The starting design was a nanobody directed at a TonB C-terminal domain-containing protein from Tenacibaculum piscium. Both the structures and the binding changes described here come from a model's prediction of each variant's interface, not from measurement.

Target sequence: MKIIVSFAQVDEVPSFPSKQENADAFDDFNEKMTDHIDANLIYPSDATIHKLKGIVAVNFIIDINGDIKSIKASCENSAILEEESIRIITLLPKFIPGKHNGNKVNVFYSFQMDFH

Starting nanobody, numbered sequentially: QVQLQESGGGLVQAGGSLRLSCAASGRTSRIYLTGWFRQAPGKEREFVAAITRSGRRIKYVDSVKGRFTISRDNSKNTVYLEMNSLKPEDTAVYYCGAAPNPPVGGVGLGSDAYWGQGTQVTVSS

Backbone model:
């Protein structure tokens, strides 16, 4: 049975495959995630997305292999923004998995994606 | 797990200054982003300013740029909002919010956010 631990509670957070650039692994993951999302908000899959506004609640699991599973995106009135949010998450690389009590665990990550 | 306590609010004349403090306690090592939000009567809560734990990323709403400064002191687990040139339109309850992850693409906090109880700022003309 696989344990799911929130990003805020896990002993060792997942990490991007690239070299850690911040002294704190927690900050490094969040900075790289921000960079990934911001880049894709500047260059969306369809230019008409720039005309849409909304906040998408996004969550997913980084599993024990570092793969992304169970992507959910919810936006009150825009399936288009939900789909774009999912696409942006699918472009993320394979991660180094998180650990809790010395064992690889599934890690739950949640945030809001603001199309503005 | 994380408790946030705002302080420093009060009554001030237009053009005056206040400094708000947000002291964090509990598991503060898992706070990535701390921000200030405000809510005037009959209005929705709006973003004011935010700062990352490292201090490398700072953001302000346009209406406060040049007047407000957000800063942090990690040795005290405290984030400050220095408010200068205050206007009656700045009157609101100011809330400190903290999250383990960034608001990506924008300034909102996610469902994992912690919130303080708020501090009243009143700017008289």
């Amino acid at each position: 049975m696989k344990i799911i631990v929130s990003f805020a509670q896990v002993d060792e957070v997942p990490s991007f495959p690239s070299k850690q650039e911040n002294a704190d692994a927690f900050d490094d993951f969040n900075e790289k995630m921000t960079d990934h999302i911001d880049a894709n908000l500047i260059y969306p899959s369809d230019a008409t997305i720039h005309k849409l506004k909304g906040i998408v609640a996004v969550n997913f699991i980084i599993d024990i292999n570092g793969d992304i599973k169970s992507i959910k995106a919810s936006c009150e009135n825009s399936a288009i923004l939900e789909e774009e949010s999912i696409r942006i998450i699918t472009l993320l690389p394979k991660f180094i998995p998180g650990k809790h009590n010395g064992n690889k665990v599934n890690v739950f990550y949640s945030f809001q994606m603001d199309f503005h | 797990q994380v408790q946030l306590q705002e302080s420093g609010g009060g009554l001030v004349q237009a053009g005056g200054s206040l400094r708000l403090s947000c002291a964090a306690s509990g598991r503060t090592s898992r706070i990535y982003l701390t921000g200030w939000f405000r809510q005037a009567p009959g209005k929705e809560r709006e973003f004011v300013a935010a700062i990352t734990r490292s201090g490398r990323r700072i953001k302000y709403v346009d209406s406060v740029k040049g007047r407000f400064t957000i800063s942090r002191d990690n040795s005290k687990n405290t984030v400050y909002l220095e408010m200068n040139s205050l206007k009656p339109e700045d009157t609101a309850v100011y809330y400190c919010g903290a999250a383990p992850n960034p608001p990506v693409g924008g300034v909102g906090l996610g469902s994992d956010a912690y919130w303080g109880q708020g501090t009243q700022v009143t700017v008289s003309s």

The nanobody lay across an acidic target helix and a neighboring strand. In CDR1, R27 and R30 hydrogen-bonded to the backbone of the target's F7–D11 loop, while Y32 rested against target F26, D27, N30 and E31. In CDR2, R53 formed salt bridges with target D24 and D27, and R57 with E31 and D35. CDR3 spanned helix and strand, with N101 bonded to the backbone of target S110 and V104 to that of D114.

Round 1 introduced S29D, and the predicted effect was positive. Serine and aspartate alike only grazed target F26 from CDR1, so the contacts did not explain the gain. This variant became the running best.

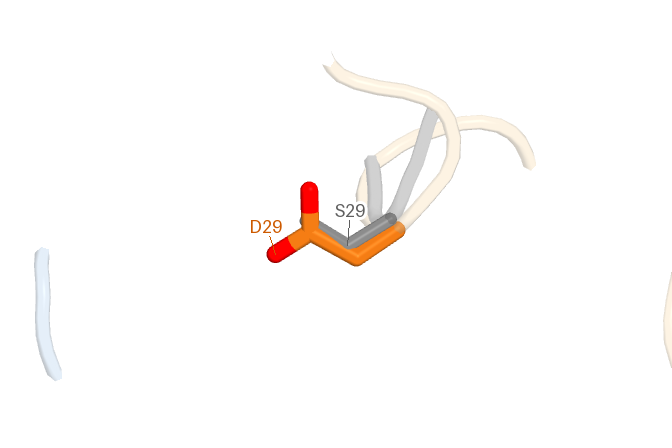
S29D, with no target residue near enough to draw; in the close-ups, old side chains are gray, new ones orange and target residues blue. Dashes in these pictures mark polar contacts in a single prediction; only those that persist from model to model count as bonds in the text.

In round 2, Y32R/P100L/G106A was strongly disfavored by the calculation, and the nanobody could not be placed reliably. Y32 had lain along the target helix and hydrogen-bonded to E31, while P100 had touched target A8. Losing the aromatic ring or the rigid proline could have mattered, but neither was tested alone.

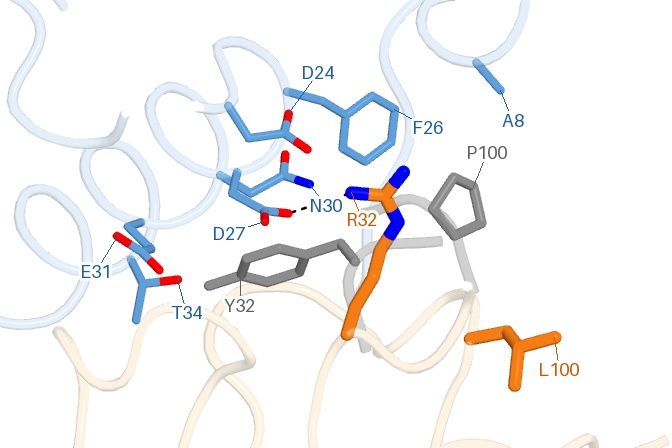
Y32R and P100L near target A8, F26, N30 and E31.

Round 3 tried R30W/S54R/G105V, a predicted loss that left the binding position uncertain. R30 had hydrogen-bonded to the backbone of target A8, V10 and D11, a network that tryptophan's lone ring NH could hardly reproduce. Valine may also have constrained the loop at position 105, whose backbone had bonded to target D38.

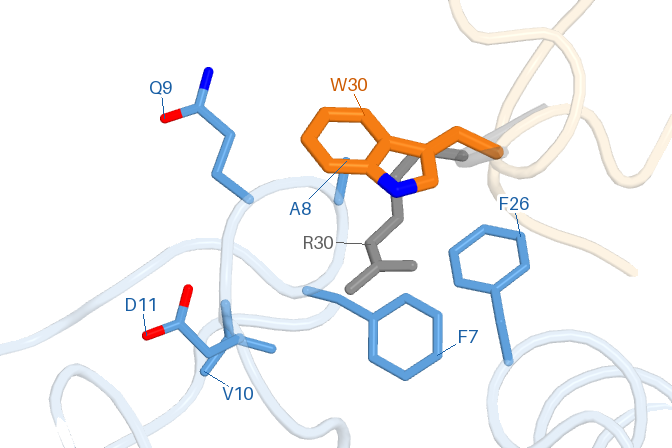
R30W beside the target's F7–D11 loop and F26.

With I31R in round 4, the modelled interface deteriorated sharply and no dependable arrangement emerged. I31 had made only marginal contact with target F26, so the isoleucine perhaps supported CDR1's shape, or a long, charged side chain did not fit there.

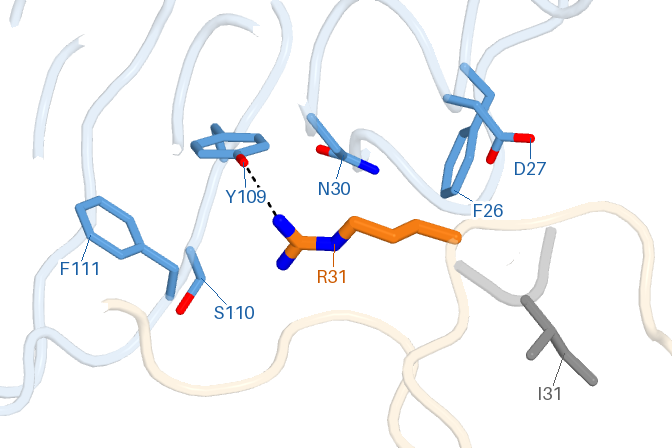
I31R near target F26, N30 and Y109.

Round 5's N101F was predicted to be tolerated, and the running best was unchanged. Asparagine had touched target Y109 and hydrogen-bonded to the S110 backbone. Phenylalanine gave up that bond but lay against target F7, Y109 and S110, apparently an even trade.

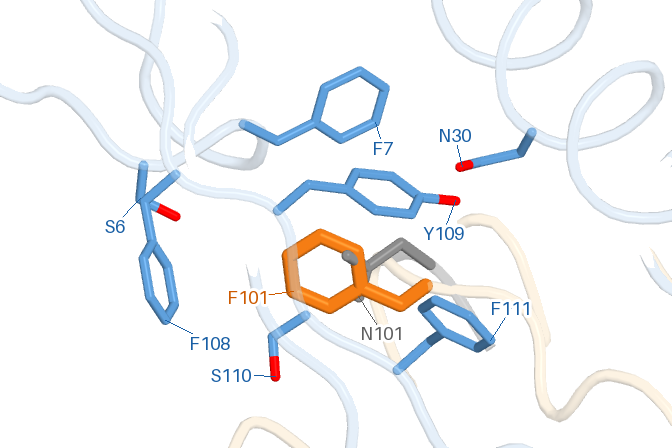
N101F among target F7, Y109 and S110.

Round 6 combined R53D/N101Y, with a neutral predicted effect, and neither mutation was kept. Tyrosine made the contacts phenylalanine had made and added target F111. D53 replaced the salt bridges to target D24 and D27 with a like charge near D27. Either those bridges contributed little or the tyrosine offset their loss.

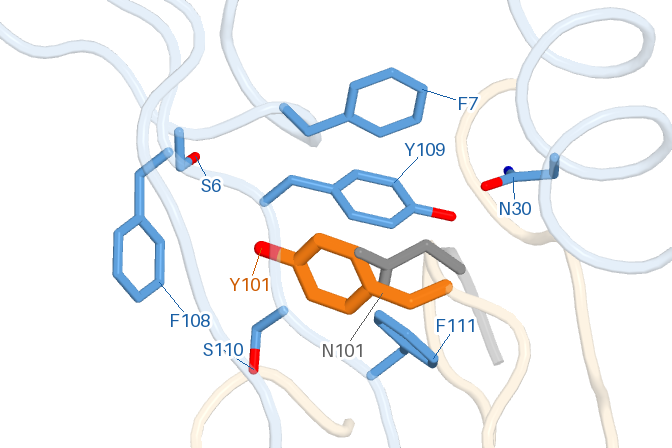
N101Y among target F7, Y109, S110 and F111.

For D29S/P102V/S111G in round 7, the predicted effect was negative. V102 reached target N30 and T34, where proline had held no persistent contact in the running best, and position 111 had none before or after. Undoing round 1's mutation may have contributed to the loss.

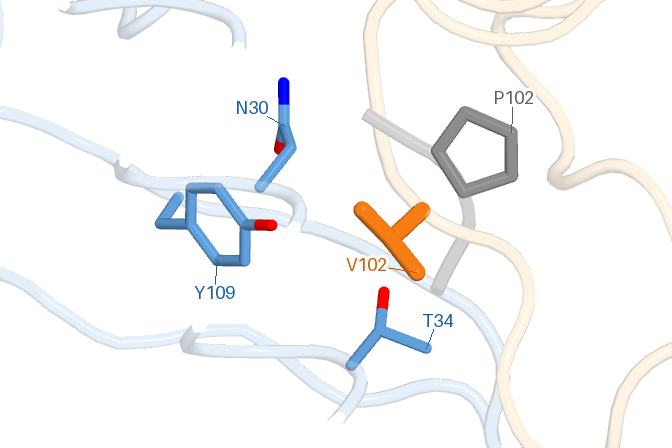
P102V near target N30, T34 and Y109.

Round 8 brought N101S/G108V and a large predicted gain, making this the running best. S101 kept asparagine's contact with target Y109 and its bond to the S110 backbone. V108 reached target I55, whereas glycine had only brushed Q112. The new hydrophobic contact was a plausible cause, although the two mutations were not separated.

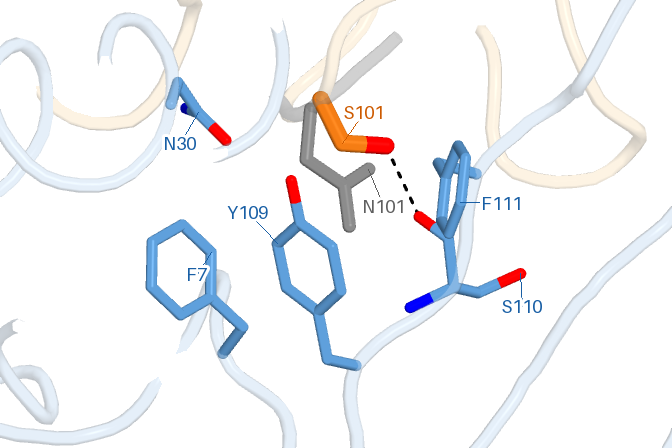
N101S beside target Y109 and S110.

In round 9, R53L/P102I was predicted to be very damaging. L53 lost the salt bridges to target D24 and D27 and scarcely reached D27, although binder R56 picked up a bridge to it. Proline at 102 had rested against target N30, while isoleucine only skimmed N30, T34 and F111. Neither new side chain appeared well seated.

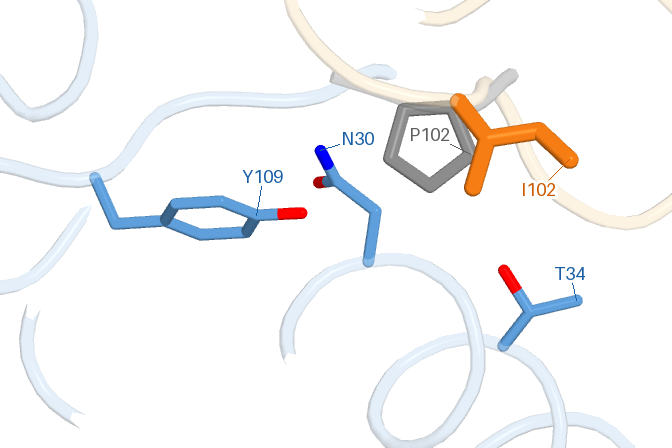
P102I near target N30, T34 and Y109.

Round 10 tested R53L/P102I/P103S, which was strongly favored by the calculation and became the running best. L53 now rested against target D27, and I102 nestled among N30, M33 and F111. Binder Y32 gained contact with target F26, and V108 with Q112 and D114. Meanwhile V104 lost target T34 and F111, and G105 lost its bond to H116.

Only P103S distinguished this variant from round 9's, so it made the difference in this background, even though serine, like proline, merely grazed target Q112. Removing the second of two consecutive prolines probably freed CDR3 to seat the isoleucine between helix and strand.

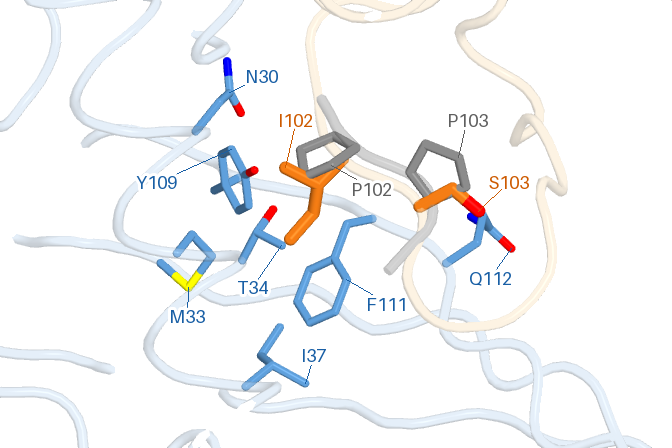
P102I and P103S with target N30, M33, F111 and Q112.

Y32N/G106K/G110T, in round 11, gave a large predicted loss. N32 still touched target F26 and N30 but lost tyrosine's contact and hydrogen bond with E31. The backbone bond at 106 moved from target H116 to D114, and T110 reached target F111, while L53 lost D27 and V108 lost D114. As in round 2, positions 32 and 106 changed together, so either could have been responsible.

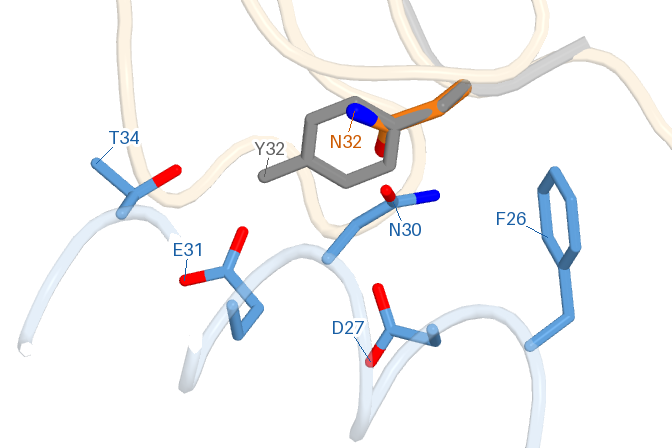
Y32N beside target F26, N30 and E31.

Round 12's R27V/V104Y left the modelled interface about as good as before and was not adopted. R27's faint contacts with the target loop disappeared. Y104 kept valine's contact with target I37 and its backbone bonds to Q112 and D114, added T34, L41 and M113, and hydrogen-bonded to D38. Binder D29 gained contact with target A8 and Q9, but R30 lost its bonds to V10 and D11, so gains and losses may have cancelled.

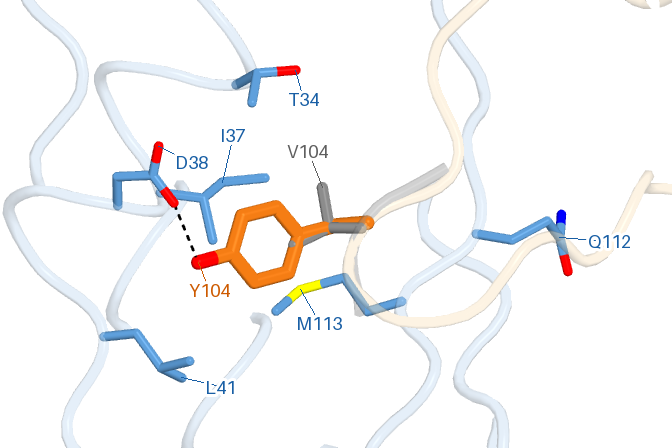
V104Y among target T34, I37, D38, L41 and M113.

In round 13, V104L was disfavored by the calculation. Leucine kept the same backbone bonds and the contact with target I37, and added T34, so the contacts offered no clear explanation. Valine's β-branching may suit this strand-like pairing better, and size alone seemed an unlikely cause given the result with tyrosine.

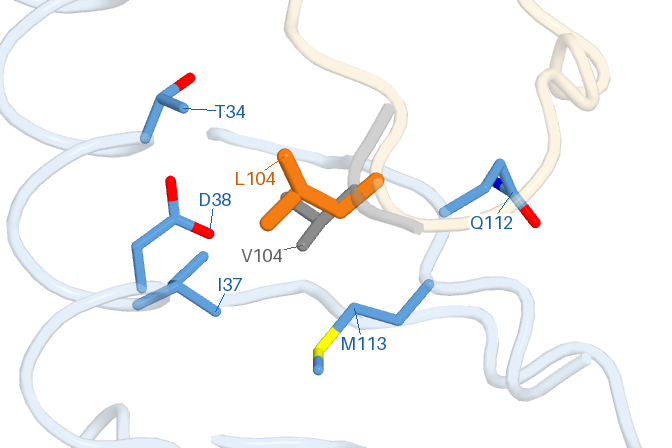
V104L near target T34, I37 and Q112.

Round 14 made P100A/G110D, with no appreciable predicted change. A100 retained the contact with target A8 and the backbone bond to N30, and added F26. D110 hydrogen-bonded to target S110 and the F111 backbone, where glycine had only brushed Q112. The cost of desolvating aspartate may have offset these bonds. The running best stood.

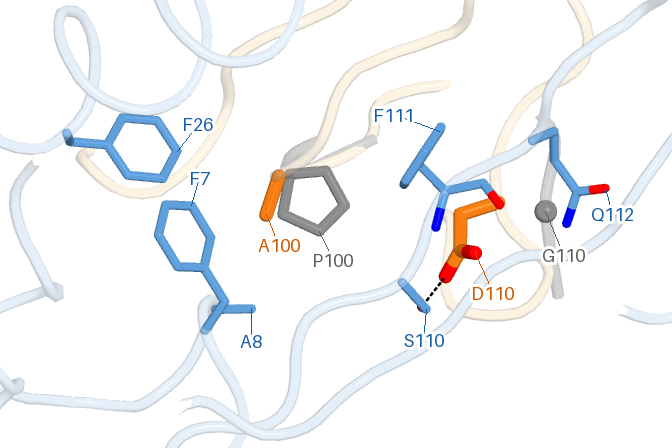
P100A and G110D with target A8, F26, S110 and F111.

With L53V/V104D in round 15, the modelled interface deteriorated greatly. The shorter V53 hardly reached target D27. D104 lost both the contact with target I37 and the backbone pairing with Q112 and D114. A carboxylate probably fitted poorly beside hydrophobic I37 and acidic D38 and D114, though its effect was not isolated.

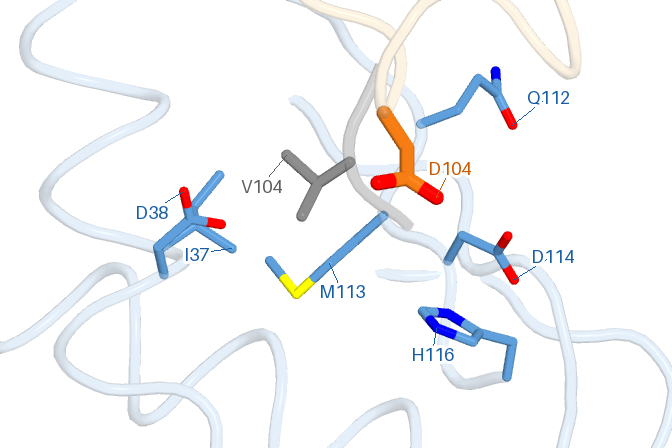
V104D near target I37, D38, Q112 and D114.

Round 16 introduced R30V/Y32K/L53H, and the predicted effect was strongly negative, with no trustworthy placement on the target. It replaced the arginine bonded to the target's V10 and D11 backbone, the tyrosine lying along the helix and the leucine against D27. Any of these could have contributed.

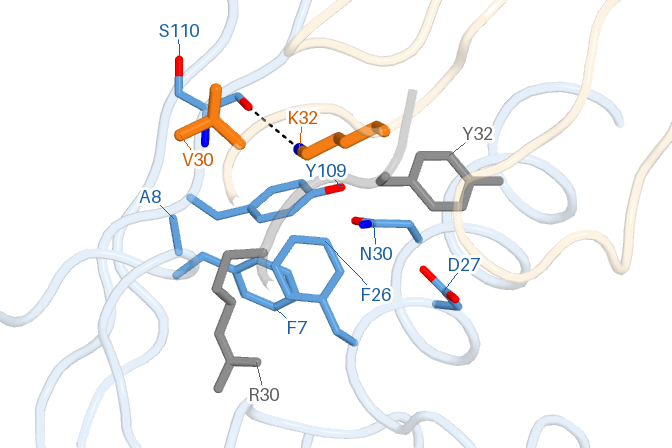
Y32K and R30V near target A8, F26, D27 and N30.

The best design overall was that of round 10, carrying S29D/R53L/N101S/P102I/P103S/G108V. Its interface was confidently modelled, and it represented a large predicted gain over the start.

Final sequence: QVQLQESGGGLVQAGGSLRLSCAASGRTDRIYLTGWFRQAPGKEREFVAAITLSGRRIKYVDSVKGRFTISRDNSKNTVYLEMNSLKPEDTAVYYCGAAPSISVGGVVLGSDAYWGQGTQVTVSS

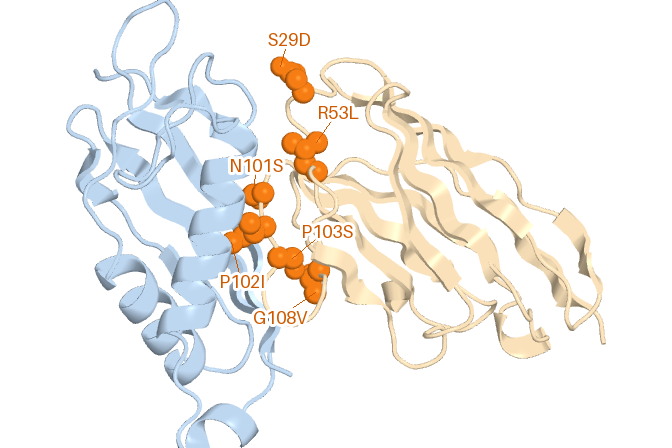
The final complex, with the target pale blue, the binder pale orange and side chains that differ from the start as orange spheres.

Against this target, the predictions favored a CDR3 that paired with the strand backbone and offered β-branched hydrophobic side chains: I102 against target M33 and F111, V104 against I37, and V108 against I55. The R53L/P102I pair was favored only with serine replacing proline at 103. Binder position 101, beside target Y109, accepted small polar or aromatic residues.

The favored design also kept R30 for the target loop backbone and Y32 for F26, N30 and E31, although these were only ever replaced alongside other mutations. Binder R56 and R57 met the helix's acidic D27, E31 and D35, while position 53 could do without a positive charge. The calculations argued against arginine at 31, leucine at 104 and, less directly, aspartate at 104 or replacing Y32. Extra contacts alone did not reliably bring a predicted gain.